# Mutating a nanobody against a YciI family protein

Target, a YciI family protein from Pseudomonadota (possibly one domain of it): MFVVNLSYKKPISEIEKQIEAHRAFLDIYYKGGYFLASGAKNPRNGSIILVNSKIKRDTLEKILLEDPFSIEGIADYEIIEFVPSKYAAILADSI

Starting nanobody: QVQLQQSGGGLVQAGGSLRLSCAASGRTDDVYIVGWFRQAPGKEREFVGGIRLIDSATTYADSVRGRFTISRDDAKATVYLQMNSLKPEDTAVYYCATLSPSSTGNRLRVKKIWGQGTQVTVSS

Structure prediction before any mutation:
């Protein structure tokens, strides 16, 4: 599985200009069954994308280049990979 | 490394159309996205639109959506930017670029290779 940690590099006003395009990007990979959850951090200095193990790291790197936030330099991305050793039963088919 | 050669710019009246070309040569096997960017005088370079080479899916900045169209010709290794309904605010130097991932540790980076740029001037 992957945790993608986005850290914003630009003020909220610049983020808001691209937010619809960013959400449209996320929807593609929600529909593909790769993205499990995403949301703003608290405090809102970035966001998290939770990605299943169905894709490889190098594929995920390519996918993240499609994000308007990546193209426009709005966020820095950190990709943290882990193998779930424990998980809730409801997640068994998603991880 | 890939090299990008641009053509098709010039002077056009408002409401007019232009097609820009971005021809690739050299090694292209690492190219994932071809993007179009523009830079007006005194402004930062901004994204205009891009095409994903695996399936030709396109994206556009809100300012050009519905007016600009990106297409490709694989036989010529060329990506096009069709610009319709041009406005004076579209006046800029237009650049194509290849985009690919370049990672260091856990951190994702975007490697960009730029074309030489072409001037588009839209008169009122």
């Amino acid at each position: 599985m992957f945790v993608v940690n986005l850290s914003y590099k630009k003020p909220i006003s610049e983020i808001e200009k691209q937010i619809e395009a960013h959400r449209a990007f996320l929807d593609i990979y929600y529909k593909g069954g790769y993205f499990l959850a995403s949301g703003a951090k608290n405090p809102r200095n970035g966001s998290i994308i939770l990605v299943n193990s169905k894709i490889k790291r190098d594929t995920l790197e390519k996918i993240l280049l499609e994000d308007p936030f990546s193209i426009e330099g709005i966020a820095d991305y950190e990709i943290i990979e882990f193998v779930p050793s424990k998980y809730a039963a409801i997640l068994a088919d998603s991880i | 490394q890939v090299q990008l050669q641009q053509s098709g710019g010039g002077l056009v009246q408002a409401g007019g159309s232009l097609r820009l070309s971005c021809a690739a040569s050299g090694r292209t096997d690492d190219v994932y996205i071809v993007g179009w960017f523009r830079q007006a005088p005194g402004k930062e370079r901004e994204f205009v639109g891009g095409i994903r080479l695996i399936d030709s899916a396109t994206t556009y900045a809100d300012s050009v959506r519905g007016r600009f169209t990106i297409s490709r010709d694989d036989a010529k290794a060329t990506v096009y930017l069709q610009m319709n309904s041009l406005k004076p605010e579209d006046t800029a130097v237009y650049y194509c670029a290849t985009l690919s991932p370049s990672s260091t540790g856990n951190r994702l980076r975007v490697k960009k290779i730029w074309g030489q740029g072409t001037q588009v001037t839209v008169s009122s």

The site was largely helical. The binder's CDR1 and CDR2 met target E66 and its neighbours, while framework F37 and F47 lay against target I71. CDR3 covered target E61 and L65 and paired its backbone with the strand carrying target Y77 and I79.

Every structure and every mutation's effect was computed, not measured. Numbering is sequential along each chain rather than by an antibody scheme, and all mutations were in the binder.

## Mutant 1: I to V at position 33

I33 in CDR1 packed against target L65 and E66. The predicted effect of valine was negative. V33 only grazed E66, and binder Y32 lost its hydrogen bond to that glutamate, suggesting that the shorter side chain supported CDR1 less well.

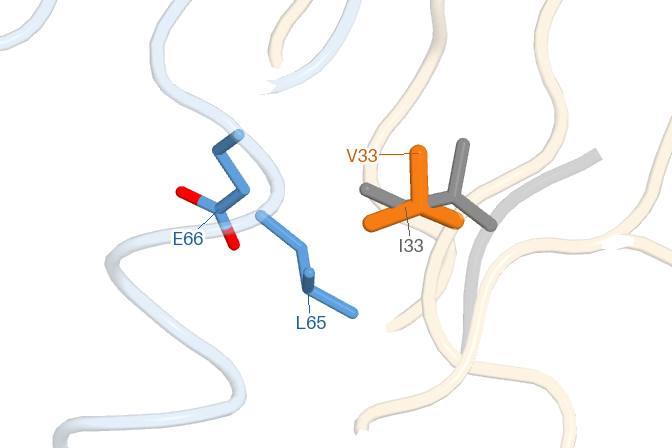
I to V at position 33 near target L65 and E66, with the old side chain gray, the new one orange and target residues blue. The close-ups each come from a single predicted structure, whose polar contacts are dashed; some don't hold up in repeat predictions, and the text doesn't count them.

## Mutant 2: N to Y at position 106

N106 in CDR3 rested on target I79 and shared a backbone hydrogen bond with it. Tyrosine was predicted to diminish binding. The complex could not be modelled reliably; perhaps the ring was too bulky for the strand pairing.

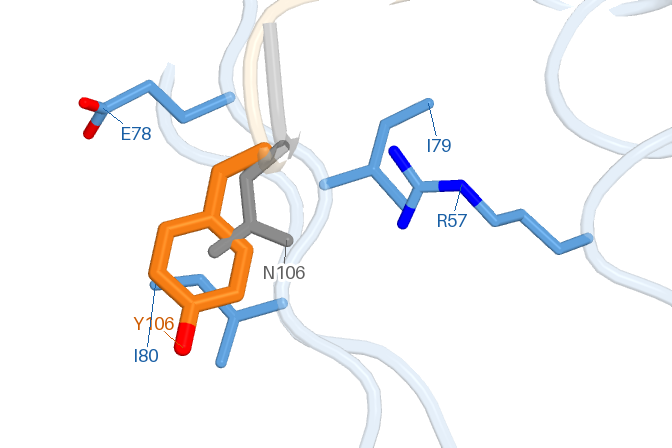
N to Y at position 106, with target R57, E78, I79 and I80.

## Mutant 3: I to F at position 33, S to A at 103, R to S at 109

I33 contacted target L65 and E66, S103 hydrogen-bonded to target E61, and R109 brushed target D76. Together the mutations were predicted to be harmful. F33 traded L65 for target I71, S109 skimmed L65, and A103, lacking a hydroxyl, lost the E61 bond. Any of the three could have been responsible.

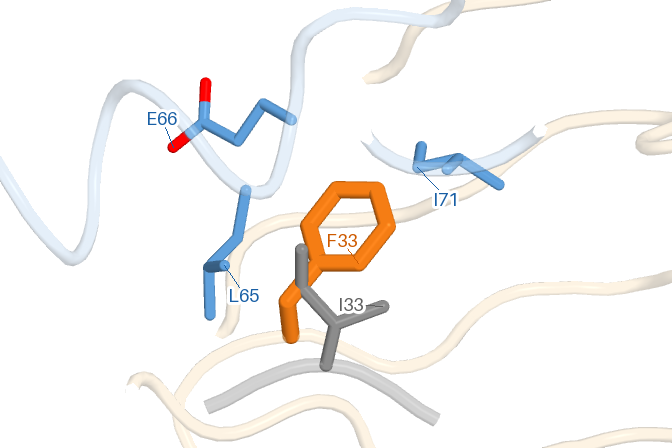
I to F at position 33, with target L65, E66 and I71.

## Mutant 4: P to A at position 101

P101 in CDR3 sat against target E61 and L65. Alanine was predicted to be helpful, and this mutant became the running best. A101 kept both contacts, and binder Y32 gained one with L65. Removing the rigid ring may have let the loops settle more comfortably.

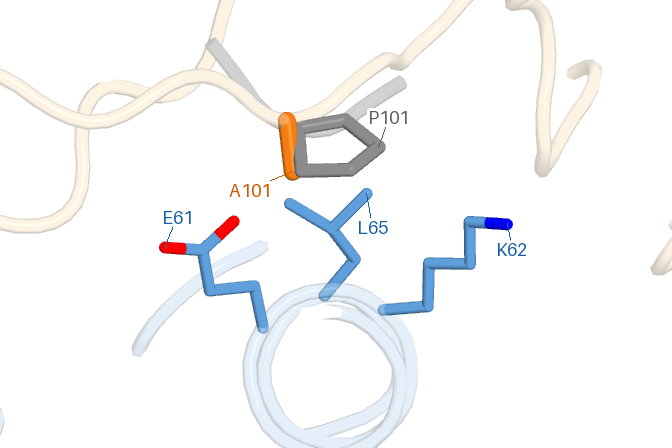
P to A at position 101, with target E61, K62 and L65.

## Mutant 5: I to H at position 33, R to Y at 52, N to H at 106

I33 lay on target L65 and E66, R52 in CDR2 formed a salt bridge with E66, and N106 met target E78 and I79. The predicted effect was strongly negative. No dependable binding mode emerged, and with all three CDRs altered the cause could not be isolated.

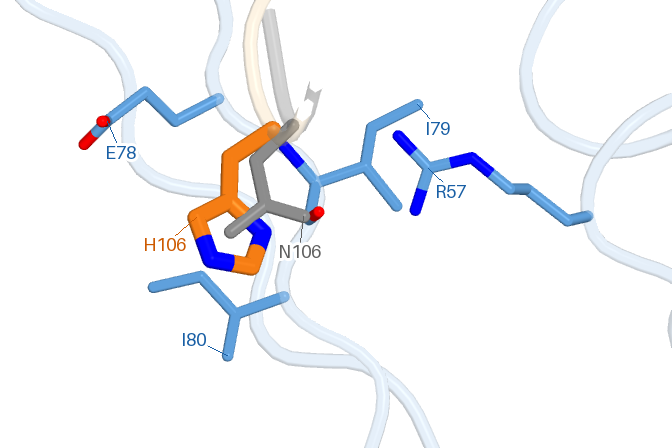
N to H at position 106, with target R57, E78, I79 and I80.

## Mutant 6: R to P at position 107

R107 made a salt bridge with target D76. Proline was predicted to diminish binding sharply, leaving the nanobody's placement uncertain. It removed the charge and probably also distorted the backbone between binder N106 and L108, the two residues paired with the target strand.

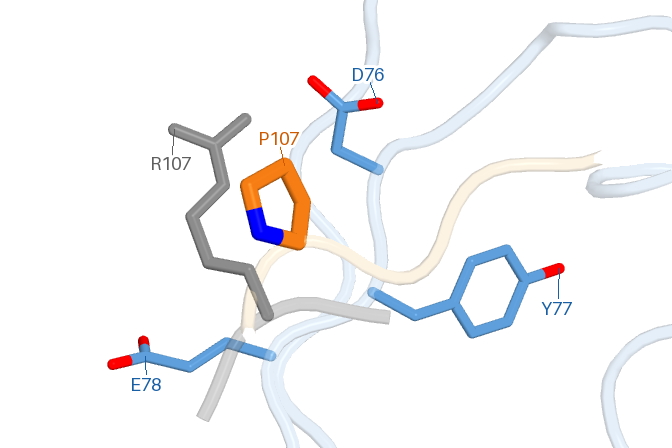
R to P at position 107, with target D76, Y77 and E78.

## Mutant 7: Y to R at position 32, S to F at 103, N to S at 106

Y32 covered target K62, L65 and E66, hydrogen-bonding to the last. S103 bonded to target E61, and N106 paired with target I79. This combination was predicted to be very harmful. It gave no trustworthy complex, so the individual contributions could not be read.

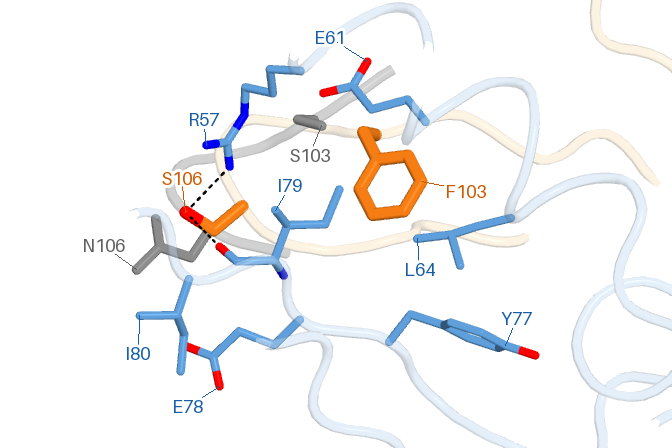
S to F at position 103 and N to S at 106, with target R57, E61, Y77 and I79 among the residues drawn.

## Mutant 8: A to Y at position 101

A101 touched target E61 and L65. With tyrosine, predicted binding fell steeply. Y101 kept only L65, and binder Y32 lost its contacts with target K62 and E66, hydrogen bond included. The large ring probably crowded CDR1 off the helix.

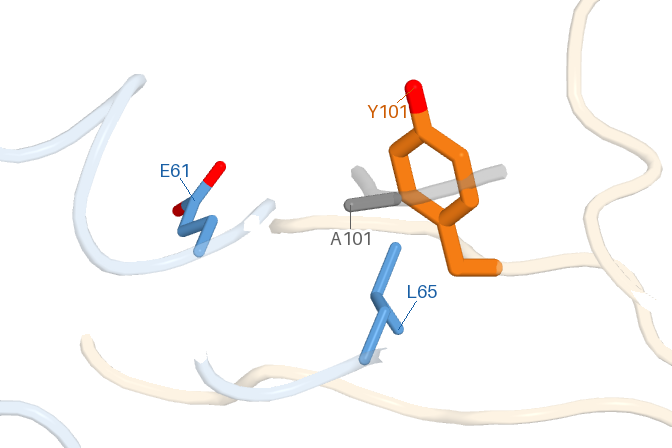
A to Y at position 101, with target E61 and L65.

## Mutant 9: L to F at position 99, A to V at 101, L to N at 108

L99 grazed target L65 and I71, A101 met target E61 and L65, and L108 packed against target E61, L64 and Y77. The predicted effect was severely negative, with no credible docking. Added bulk at 99 or 101, or a polar amide in the hydrophobic spot at 108, were all plausible causes.

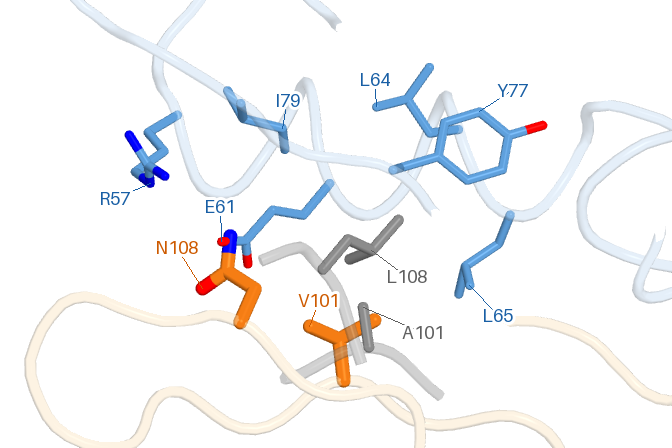
A to V at position 101 and L to N at 108, overlaid on the earlier pose near target E61, L64, L65 and Y77.

## Mutant 10: L to I at position 108

Besides its packing, L108 shared a backbone hydrogen bond with target Y77. Isoleucine was predicted to be harmful. I108 kept that bond but exchanged packing on target L64 and Y77 for target I79, and binder S103 lost its bond to target E61. Branching nearer the backbone apparently fitted less well.

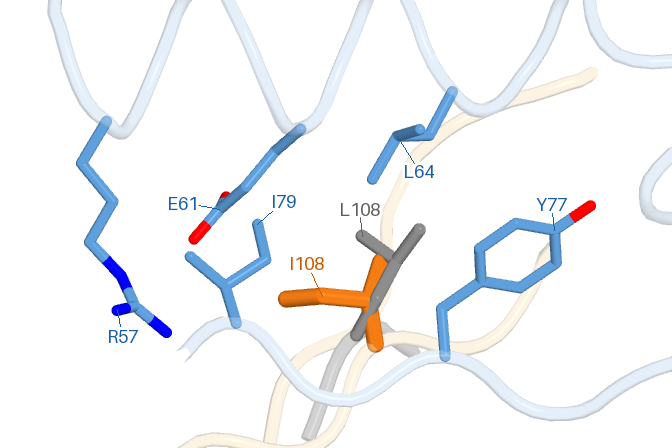
L to I at position 108, with target R57, E61, L64, Y77 and I79.

## Mutant 11: Y to M at position 32

Y32 lay across target K62 and L65 and hydrogen-bonded to target E66. Methionine was predicted to diminish binding greatly. M32 retained K62 and L65 but lost E66, which suggested that this position needed a polar partner for the carboxylate.

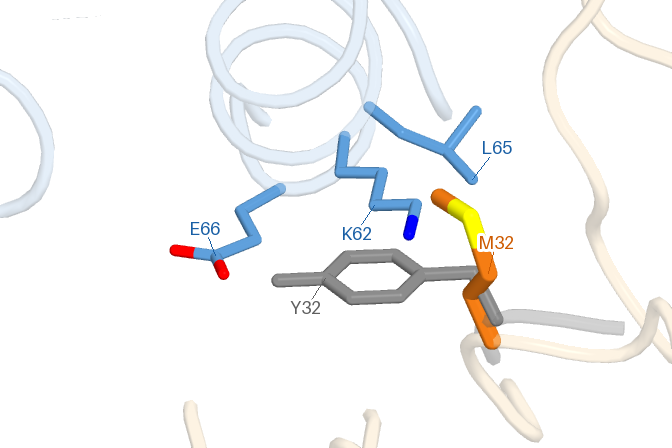
Y to M at position 32, with target K62, L65 and E66.

## Mutant 12: Y to R at position 32

The same tyrosine, bonded to target E66, was replaced by arginine alone. This was predicted to boost binding greatly, and it became the running best. R32 formed a salt bridge with E66, binder D30 gained another with target K62, and binder I33 shifted to target I71. Complementary charges probably drove the gain. In hindsight, mutant 7 had likely suffered from its CDR3 mutations.

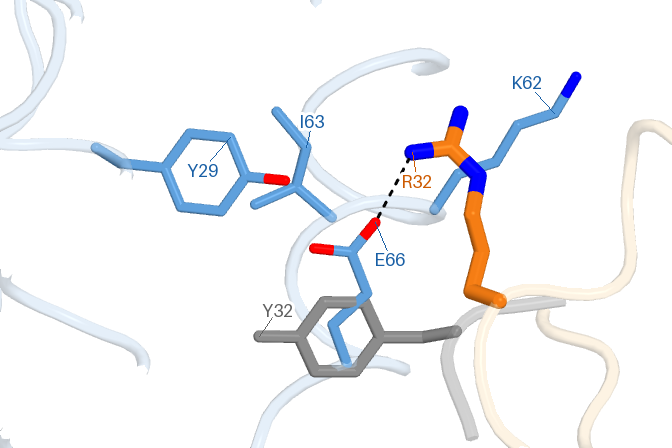
Y to R at position 32, the old binder overlaid on the new pose, with target Y29, K62, I63 and E66.

## Mutant 13: G to Q at position 105

The backbone of G105 hydrogen-bonded to target R57. For glutamine, the predicted effect was negative. The bond survived, and binder N106 merely lost contact with target I80. The contacts explained little, though the loop may have relied on glycine's flexibility.

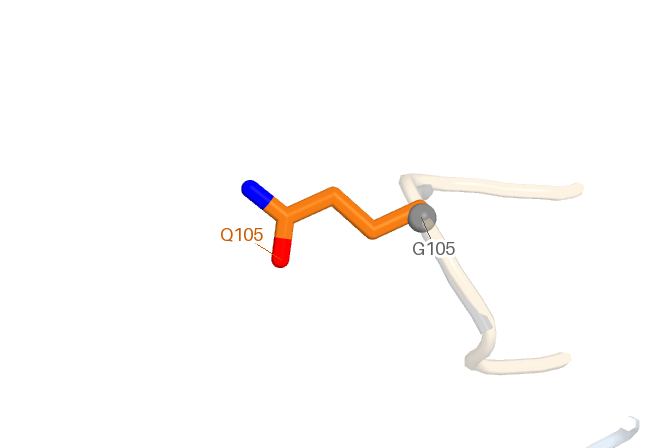
G to Q at position 105, with no target residue near enough to draw.

## Mutant 14: S to T at position 100

S100 in CDR3 only brushed target L65. Threonine was predicted to be harmless but no real help, and serine stayed. T100 made the same marginal contact, so its extra methyl group seemed to add nothing.

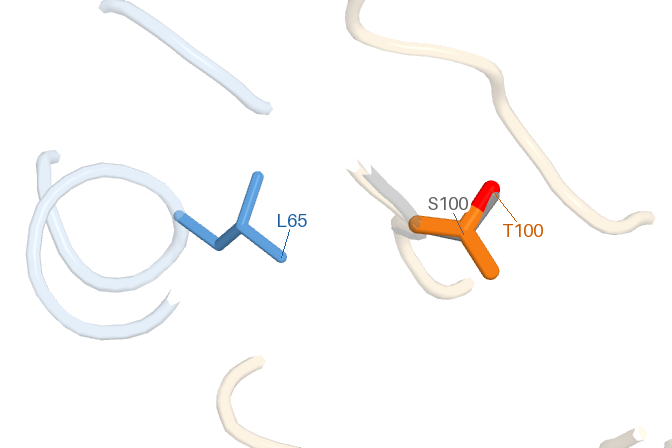
S to T at position 100, with target L65.

## Mutant 15: R to L at position 52

In the running best, R52 packed against target F25, I28 and E66. Leucine was predicted to diminish binding. L52 reached only E66, and framework contacts with target I71 and E72 disappeared. Arginine's length, and perhaps its charge near E66, evidently suited this spot better.

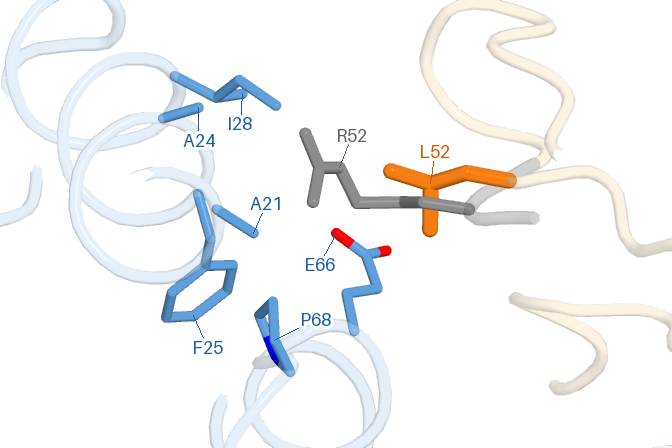
R to L at position 52, with target F25, I28, E66 and P68 among the residues drawn.

## Mutant 16: S to N at position 100

S100 lay at the fringe of target L65. The predicted effect of asparagine was neutral, and the running best stood. N100 likewise skimmed L65, consistent with a position contributing little directly.

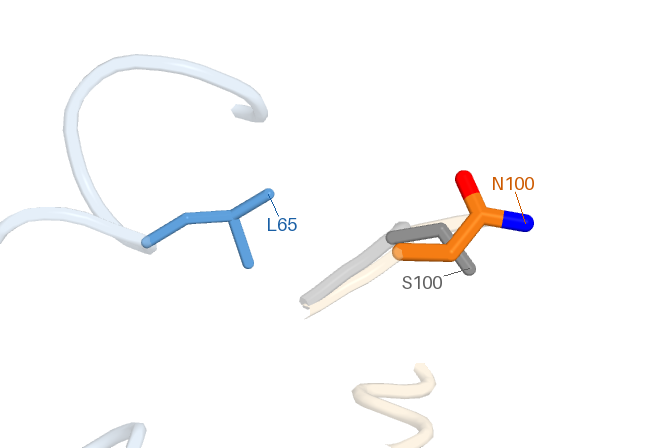
S to N at position 100, with target L65.

## Mutant 17: S to L at position 103, L to I at 108, V to I at 110

S103 bonded to target E61, L108 lay against target E61, L64 and Y77, and V110 touched target L65. Predicted binding dropped drastically, and no reliable complex formed in the model. I108 had already been unfavorable alone and L103 lacked the hydroxyl, but the blame could not be apportioned.

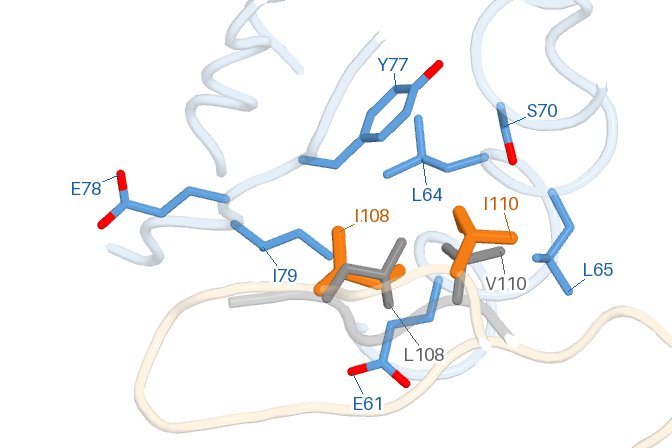
L to I at position 108 and V to I at 110, near target E61, L64, L65 and Y77.

## Mutant 18: V to I at position 31, A to G at 101, V to I at 110

V31 had no consistent target contact, while A101 and V110 both rested on target L65. The predicted effect was positive, and all three mutations entered the running best. I31 still made no lasting contact, G101 barely met L65, and I110 added target Y77. That extra hydrophobic packing may have helped, though no mutation was tested separately.

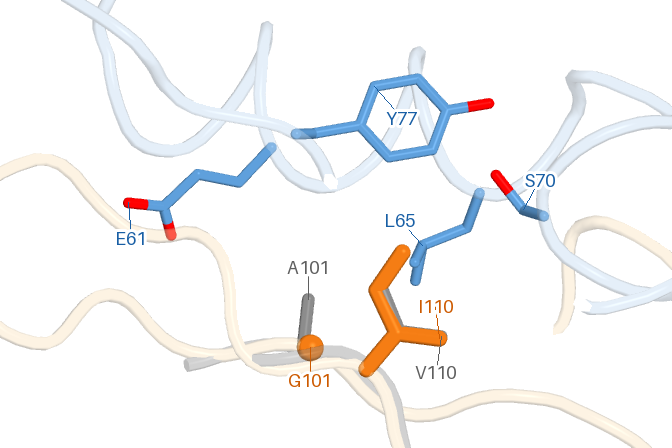
A to G at position 101 and V to I at 110, with target E61, L65, S70 and Y77.

## Mutant 19: R to N at position 32, L to F at 99, S to Y at 103

R32 held the salt bridge to target E66, L99 packed against target L65, S70 and I71, and S103 bonded to target E61. The set was predicted to be highly harmful, and the nanobody could not be placed with confidence. Losing the charge or adding either ring might have been the cause.

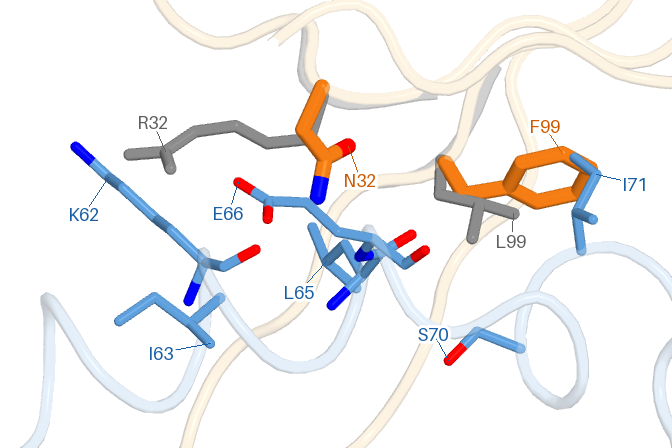
R to N at position 32 and L to F at 99, overlaid on the earlier pose near target K62, L65, E66 and I71.

## The resulting design

Mutant 18 was the overall best, carrying I31, R32, G101 and I110. Its interface was modelled confidently, and it was predicted to bind far better than the starting nanobody.

Final sequence: QVQLQQSGGGLVQAGGSLRLSCAASGRTDDIRIVGWFRQAPGKEREFVGGIRLIDSATTYADSVRGRFTISRDDAKATVYLQMNSLKPEDTAVYYCATLSGSSTGNRLRIKKIWGQGTQVTVSS

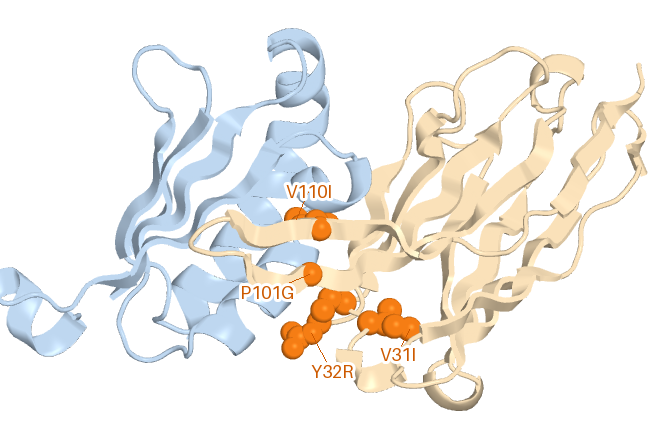
The final complex, with the target pale blue, the binder pale orange and side chains differing from the start as orange spheres.

## What this target wants from a binder

The predictions favored complementary charges along the central helix: binder R32 against target E66, with binder D30 facing target K62. They also preferred the long R52 to leucine for reaching target F25 and I28.

Hydrophobic side chains covered the neighbouring surface. Binder I33, F37 and L99 met target I71, L99 and I110 met target L65, and L108 packed on target L64 and Y77. Shape mattered, since valine at 33 and isoleucine at 108 each lowered predicted binding.

In CDR3, the predictions favored a small residue at 101, glycine at 105, and the original N106, R107 and L108 along the target strand. Serine at 103, bonded to target E61, appeared worth keeping, although it was only replaced in combinations. Position 100 tolerated other small polar residues. The substitutions to avoid were tyrosine at 101 or 106, proline at 107, and a nonpolar side chain such as methionine at 32.